# Antibody recognition of a bacterial DUF2769 domain-containing protein

A lysine projects from a methionine-rich helix of the target, a bacterial DUF2769 domain-containing protein, and the starting antibody Fv meets it with a glutamate and aromatic side chains. All structures and changes in binding described here come from computation, not measurement.

Target sequence: MAVKPIPFNTETVMKCQCTKCPVQADSACVKGKMSGMKAAMMKNPLQKEDVPGMYCSTGRATCGDTDFSKMCICMTCPIWEEYKLAEGKPMGYFCRDGASM

Starting Fv: VH: EVQLVESGGGLVQPGRSLRLSCTASGFTIGSYYMDWVRQAPGKGLEWVAEIAPYNFDSHTEYAESVKGRFTISRDDSKSIVYLQMNSLRTEDTALYYCTRWLLILLETSNSVVMDVWGKGTTVTVSS VL: DIQMTQSPSSVSASVGDRVTITCRASQSIGSYLNWYQQKPGKAPKLLIYKASKLQSGVPSRFSGSGSGTDFTLTISSLQPEDFASYFCQQISIAPTTFGGGTKVEME

In silico complex, binder last:
């Protein structure tokens, strides 16, 4: 299973749709990270712990108050099409199950 | 080419409302952090409100002095950022600027700057 | 919030003078400081970012230095178009805060 590597950088963070995902919508932890996003973007390299997204690249979310009973929207994200995530695993819920392989 | 133009300022009595508009041209406002910054007469600049890019769910933040009274919003199709100011107080009297943040990529750590500002619109809150 | 203390509040100077403006942060902000120029009735203009990096199009007579809590903007030889107000801005810790400004005016 040779999934094209998904870079973790400013460009991909700006494409990421995880911040709109119902799974994260009610998380105070995610809201806290959202408040710090401008500061997070000043780091080079970006730190995965600072960004409430790009789990398809970085692995499982570290916020513990997300709600995995809610609908995953990974398949609507530009990253999904560009990196052909339908051909890898998991098939969504990267925030729960880890990065695309 | 890239330009911000504020409007909607005026003279109002305390307790009343105003809505400021910031019309943008030359760029897509939903791709940038957009802020309001104000300057009271004889005072320094004070940050007021911020709306994040669309892809950061248009997350909003407010200065403590305006929280609960002011609302920032954006109409991407019209390329306008709004500041709805309710329950105005005399201390809200200021020149209000609209500004855009730009991320600057550097070798070690990045930075952000307010690279485009408007000329501002004046709000006077007086009895 | 981080307090930015800018000094002097004004300076009278002549064309050709060396002008130094300082900003002091109430706690360390690393190098996360920007400088802006503003002329009356005009929008602010970025001069320097990341404490010392010159924005494209800004004359080399402008320079910035410092890190931590103490920062300076220097105009090595004042030109007629440099009579204006100057502001520092810290971007290290939200909310962003500004110095009170320095008016550079003709003697």
């Amino acid at each position: 299973m040779a999934v094209k590597p998904i870079p973790f950088n400013t460009e991909t963070v700006m494409k990421c749709q995880c911040t709109k995902c119902p799974v994260q919508a009610d998380s105070a932890c995610v809201k806290g990270k959202m408040s710090g996003m401008k500061a997070a973007m000043m780091k080079n390299p970006l730190q995965k712990e600072d960004v409430p997204g790009m789990y398809c690249s970085t692995g499982r979310a570290t916020c513990g108050d997300t709600d995995f009973s809610k609908m995953c929207i990974c398949m609507t994200c530009p990253i999904w099409e560009e990196y052909k995530l339908a051909e890898g695993k998991p098939m969504g819920y990267f925030c729960r199950d880890g990065a695309s392989m | 080419e890239v330009q911000l133009v504020e409007s909607g300022g005026g003279l109002v009595q305390p307790g009343r409302s105003l809505r400021l508009s910031c019309t943008a041209s030359g760029f897509t406002i939903g791709s940038y952090y957009m802020d309001w910054v104000r300057q009271a007469p004889g005072k320094g600049l004070e940050w007021v409100a911020e709306i994040a890019p669309y892809n950061f769910d248009s997350h909003t933040e407010y200065a403590e002095s305006v929280k609960g009274r002011f609302t920032i919003s954006r109409d991407d199709s019209k390329s306008i950022v709004y500041l709805q100011m309710n329950s105005l107080r005399t201390e809200d009297t200021a020149l209000y600027y609209c500004t855009r943040w730009l991320l600057i990529l550097l070798e070690t750590s990045n930075s952000v700057v307010m690279d485009v500002w408007g000329k501002g619109t004046t709000v006077t809150v007086s009895s | 919030d981080i307090q930015m203390t800018q000094s002097p509040s004004s300076v009278s100077a002549s064309v050709g003078d060396r002008v130094t403006i300082t900003c002091r942060a109430s706690q360390s902000i690393g190098s996360y400081l920007n400088w802006y120029q503003q002329k009356p009735g005009k929008a602010p203009k970025l001069l320097i970012y990341k404490a010392s990096k010159l924005q494209s199009g800004v004359p080399s007579r402008f320079s910035g230095s410092g890190s931590g809590t103490d920062f300076t903007l220097t105009i090595s030889s004042l030109q007629p178009e440099d009579f204006a107000s100057y502001f520092c801005q810290q971007i290290s810790i939200a909310p962003t805060t500004f110095g009170g400004g320095t008016k550079v005016e003709m003697e």

Numbering runs sequentially along each chain and follows no antibody scheme. Antibody residues are labelled heavy or light, and all others belong to the target. Each mutant is built on and compared with the incumbent, the best design so far.

## 1. Heavy Y54A

Heavy Y54, in CDR-H2, rests against target K20. With alanine here, the mutant is predicted to be on par with the incumbent, which stays.

Alanine only grazes K20, and hydrogen bonds disappear from heavy N55 to K20 and from heavy H59 and E61 to S35. The tyrosine ring apparently adds little on balance.

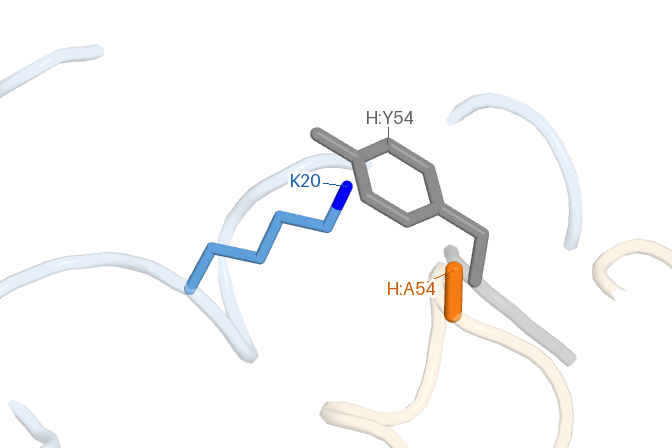
Heavy Y54A beside target K20, with the old side chain gray, the new one orange and the target residue blue. Each close-up shows one of several predicted models, with close polar atoms joined by dashes; the text counts only contacts that most of the models share.

## 2. Heavy S31G

Heavy S31, in CDR-H1, just reaches target M14. Mutation to glycine does not alter modelled binding and is not kept.

Glycine makes the same marginal contact, suggesting that the serine side chain does little at the interface.

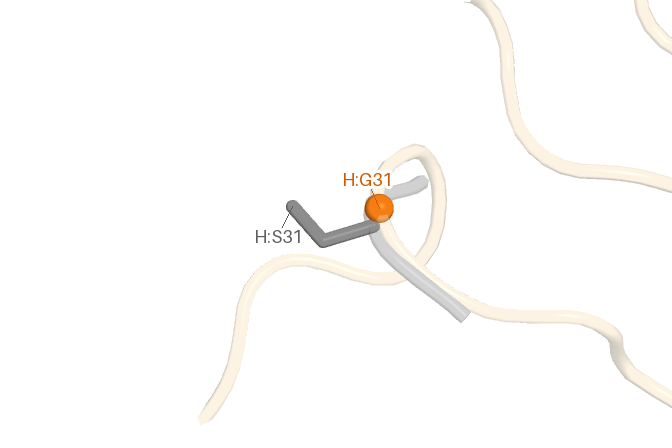
The site of heavy S31G, with no target residue close enough to be drawn.

## 3. Heavy L106I

Heavy L106, in CDR-H3, hydrogen-bonds through its backbone to target N44. The isoleucine mutant is expected to bind about as strongly as the incumbent, so leucine remains.

The bond persists, as is reasonable for a main-chain contact when one isomer replaces another.

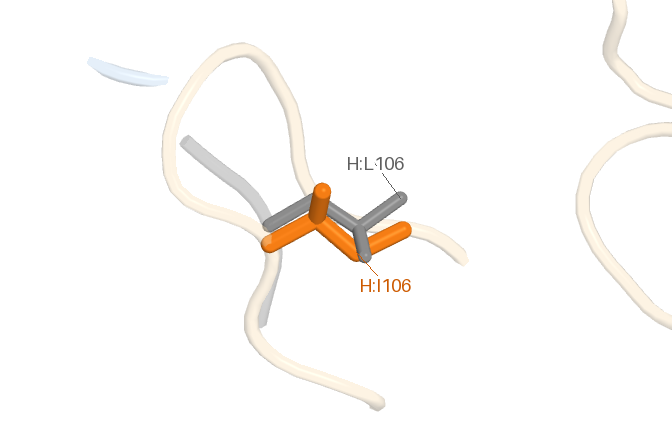
Heavy L106I, with no target residue near enough to show.

## 4. Heavy W101Y

Heavy W101, in CDR-H3, lies against target K38. Tyrosine gives a binder computed to match the incumbent and is not adopted.

The smaller ring still meets K38, although heavy P53 loses its packing against M14. Either aromatic seems able to cover the lysine's hydrocarbon stem.

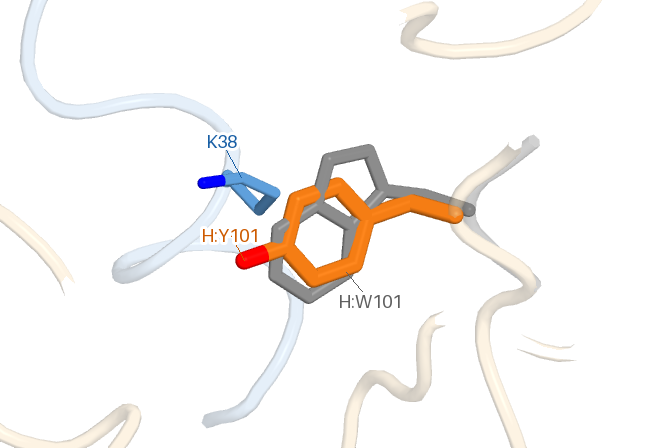
Heavy W101Y next to target K38.

## 5. Heavy F56V

Heavy F56, in CDR-H2, sits among target V13, M14 and M37. Valine leaves predicted binding essentially unchanged, and phenylalanine stays.

Valine contacts M34 and M37, and the heavy T108 backbone gains a hydrogen bond to N44. Heavy P53 no longer packs against M14, and heavy N55 loses its bonds to Q17 and K20. Flexible methionines may let this patch accept hydrophobic groups of different shapes.

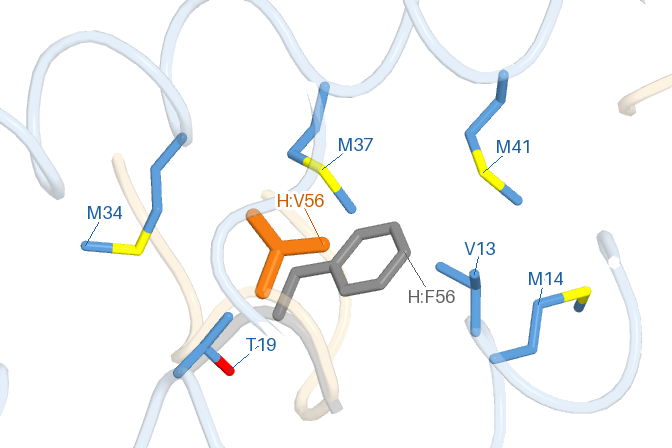
Heavy F56V among target V13, M14, T19, M34, M37 and M41.

## 6. Heavy W101E

Glutamate replaces heavy W101, whose ring flanks target K38. This mutant is predicted to bind more strongly than the incumbent and takes its place.

Heavy E101 keeps the packing and adds a salt bridge to K38, alongside the one from heavy E50. Heavy F56 also gains contact with M41. Since tyrosine offered packing without a gain, charge complementarity is the likely cause.

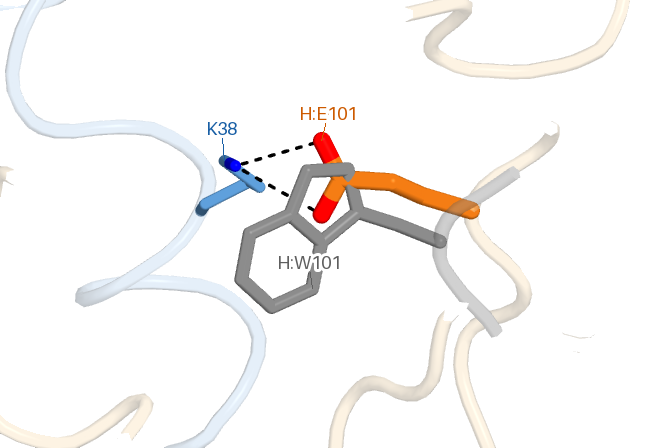
Heavy W101E next to target K38.

## 7. Heavy S109Q

Heavy S109, in CDR-H3, brushes target M42 and N44. Glutamine puts the mutant level with the incumbent in predicted binding and is not retained.

The longer amide makes the same faint contacts, apparently finding no firm partner.

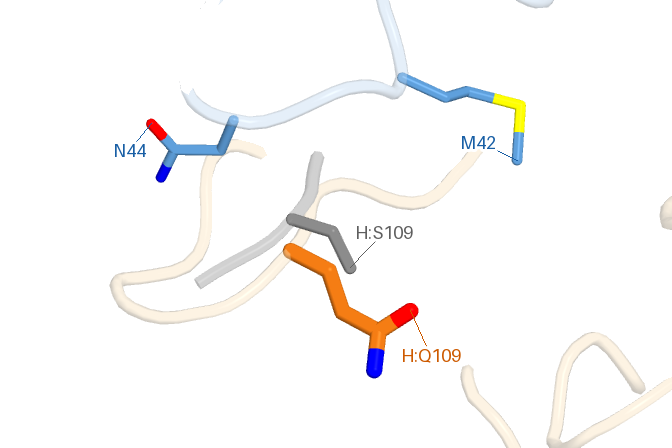
Heavy S109Q near target M42 and N44.

## 8. Heavy S109E

The same heavy S109, at the fringe of target M42 and N44, becomes glutamate. The mutation has no clear effect on computed binding, and serine stays.

Contact remains slight. With neither target neighbour charged, the acid presumably has nothing to complement.

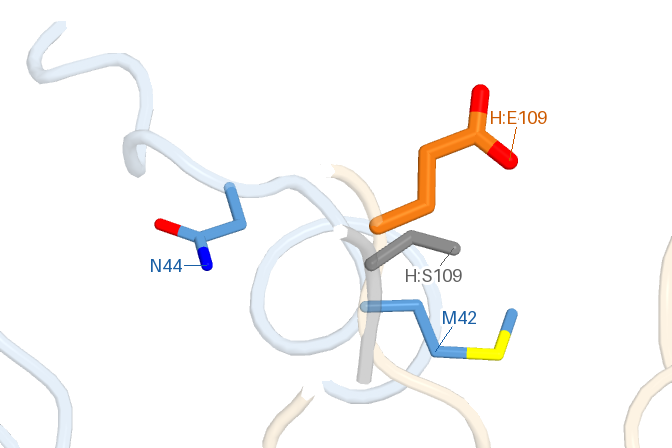
Heavy S109E near target M42 and N44.

## 9. Heavy N110F

Heavy N110, in CDR-H3, hydrogen-bonds to the backbone of target M41, packs against M42 and shares a main-chain hydrogen bond with it. The phenylalanine mutant is predicted to bind far less strongly than the incumbent and is discarded.

The ring trades all these contacts for packing against T10. Heavy D57 gains contact with M34 and heavy T108 bonds to N44, but heavy P53, N55 and F56 lose interactions with M14, Q17 and M34, respectively. A bulky ring without polar groups probably cannot secure the loop to the target backbone.

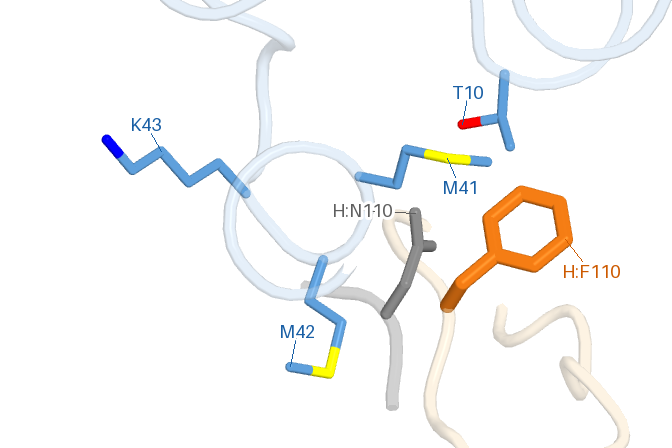
Heavy N110F with target T10, M41, M42 and K43.

## 10. Heavy N110Y

Tyrosine now replaces heavy N110, the partner of the target backbone at M41 and M42. The mutation reduces predicted binding, so asparagine stays.

Tyrosine packs against T10, M41 and M42 and hydrogen-bonds to T10, which may explain why it costs less than phenylalanine. Yet the bonds to the target backbone vanish, as does that from heavy L106 to N44. The new contacts seem not to repay these losses.

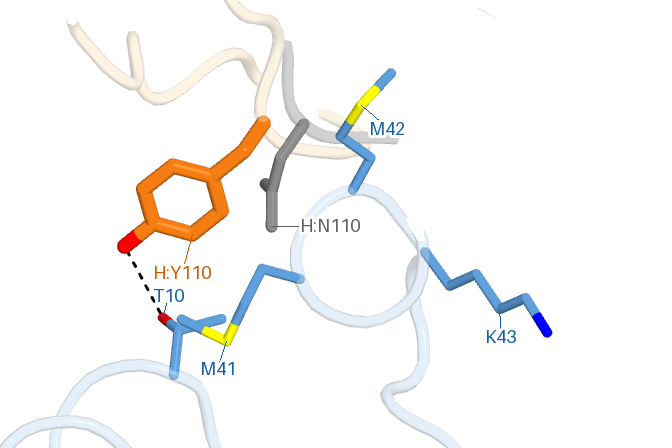
Heavy N110Y with target T10, M41, M42 and K43.

## 11. Heavy L105I

Heavy L105, in CDR-H3, leans on target T10. The isoleucine mutant is modelled as on par with the incumbent and is set aside.

Isoleucine preserves the contact, while heavy H59 loses its packing against M34. The branching of the side chain appears unimportant here.

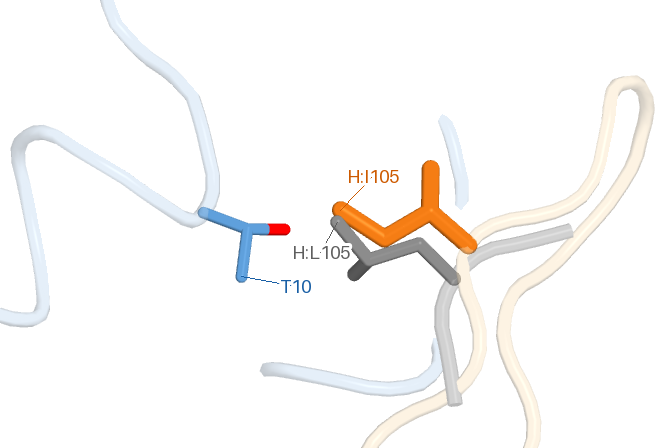
Heavy L105I beside target T10.

## 12. Heavy Y33S

Heavy Y33, in CDR-H1, presses against target K38. Serine sharply reduces predicted binding and is not carried forward.

Serine has no lasting contact with the target. Heavy E101 also loses its packing against K38, and heavy P53 against M14, while heavy E61 gains packing with S35 and heavy N110 a hydrogen bond to T10. The ring probably forms a wall that holds the lysine among its acidic partners.

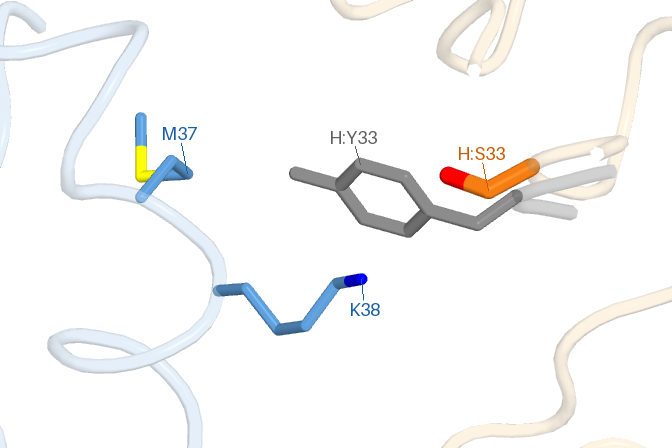
Heavy Y33S with target M37 and K38.

## 13. Heavy H59M

Heavy H59, in CDR-H2, contacts target M34 and hydrogen-bonds to S35. The methionine mutant is expected to bind about as strongly as the incumbent, which is retained.

Methionine lies against both residues without the hydrogen bond, and heavy E101 loses its packing against K38. The new nonpolar contact may offset these losses.

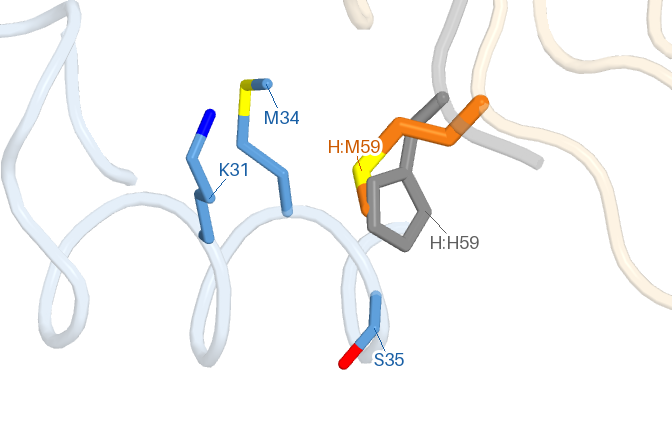
Heavy H59M near target K31, M34 and S35.

## 14. Heavy Y54D

Aspartate replaces heavy Y54, whose ring lies against target K20. The result is predicted to be a better binder and becomes the incumbent.

Heavy D54 forms a salt bridge with K20. Heavy E61 gains packing with S35 and light I91 with M42, while heavy P53 loses its packing with M14 and heavy N55 its bond to Q17. Alanine was neutral here, albeit in the starting design, so the gain probably comes from adding charge more than from removing the ring.

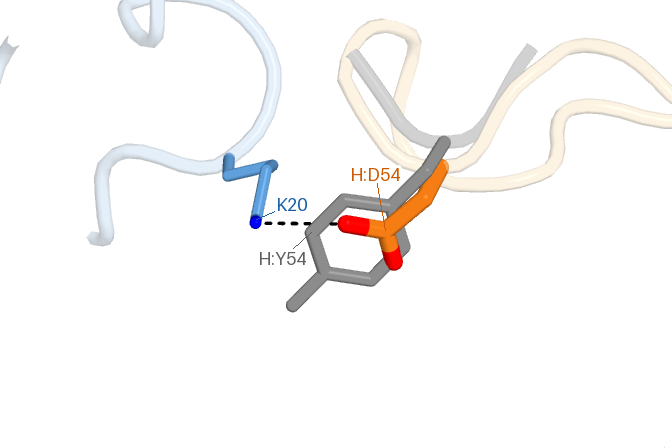
Heavy Y54D beside target K20.

## 15. Heavy Y33W

Heavy Y33, which borders target K38, becomes tryptophan. The mutation boosts predicted binding and is carried into a new incumbent.

The indole covers M37 as well as K38. Heavy P53 regains M14, and heavy N55 adds hydrogen bonds to the backbones of V13 and C16. The order of serine, tyrosine and tryptophan suggests that this position rewards a broad aromatic face.

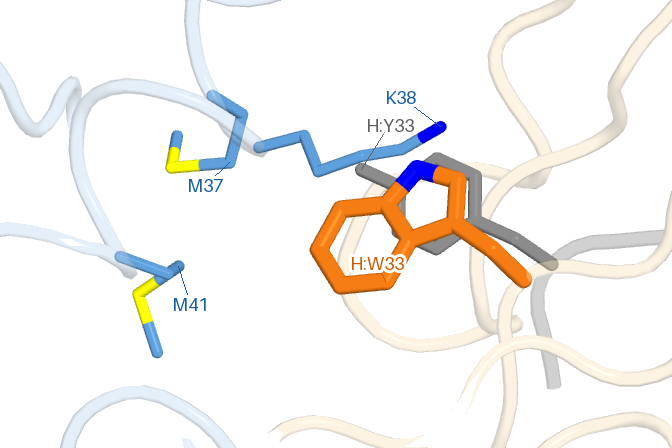
Heavy Y33W with target M37, K38 and M41.

## 16. Heavy S111T

Heavy S111, in CDR-H3, skims target M42. The threonine mutant is computed to bind about as strongly as the incumbent and is not kept.

The contact stays marginal, so the added methyl group seems to find little to pack against.

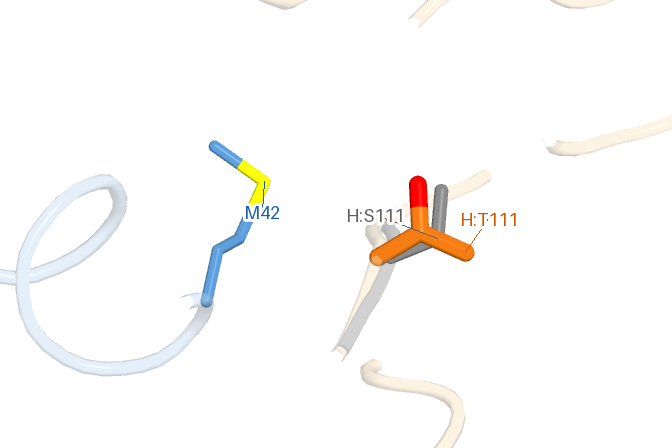
Heavy S111T near target M42.

## The resulting design

The best design overall is heavy Y33W+Y54D+W101E, with the light chain unchanged. It is predicted to bind far more strongly than the starting Fv, and its interface is modelled with confidence.

Final Fv: VH: EVQLVESGGGLVQPGRSLRLSCTASGFTIGSYWMDWVRQAPGKGLEWVAEIAPDNFDSHTEYAESVKGRFTISRDDSKSIVYLQMNSLRTEDTALYYCTRELLILLETSNSVVMDVWGKGTTVTVSS VL: DIQMTQSPSSVSASVGDRVTITCRASQSIGSYLNWYQQKPGKAPKLLIYKASKLQSGVPSRFSGSGSGTDFTLTISSLQPEDFASYFCQQISIAPTTFGGGTKVEME

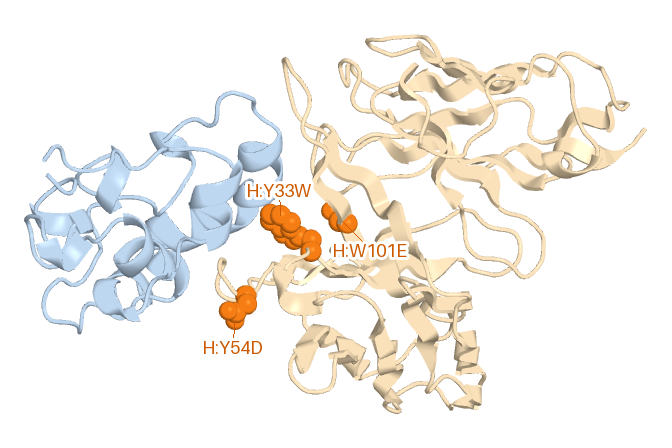
The whole final complex, with the target pale blue, the antibody pale orange and the side chains of heavy Y33W+Y54D+W101E as orange spheres.

## What the target wants

The predictions favor acids placed against the target's lysines: heavy E50 and E101 for K38, and heavy D54 for K20. They also favor a large aromatic at heavy 33, spanning K38 and M37.

Around these, nonpolar surfaces cover the methionines. Heavy F56 meets M14, M34 and M37, although valine is tolerated. Heavy L103 meets M41, while heavy V112, light Y32 and light I91 surround M42. Compact amides at heavy N55 and N110 hydrogen-bond to the target backbone, though only the latter is probed by mutation.

The changes to avoid, by these predictions, are shrinking heavy 33 to serine and putting an aromatic ring at heavy 110. Little is expected from swapping isomers at heavy 105 and 106, or from modest changes at the peripheral heavy positions 31, 109 and 111.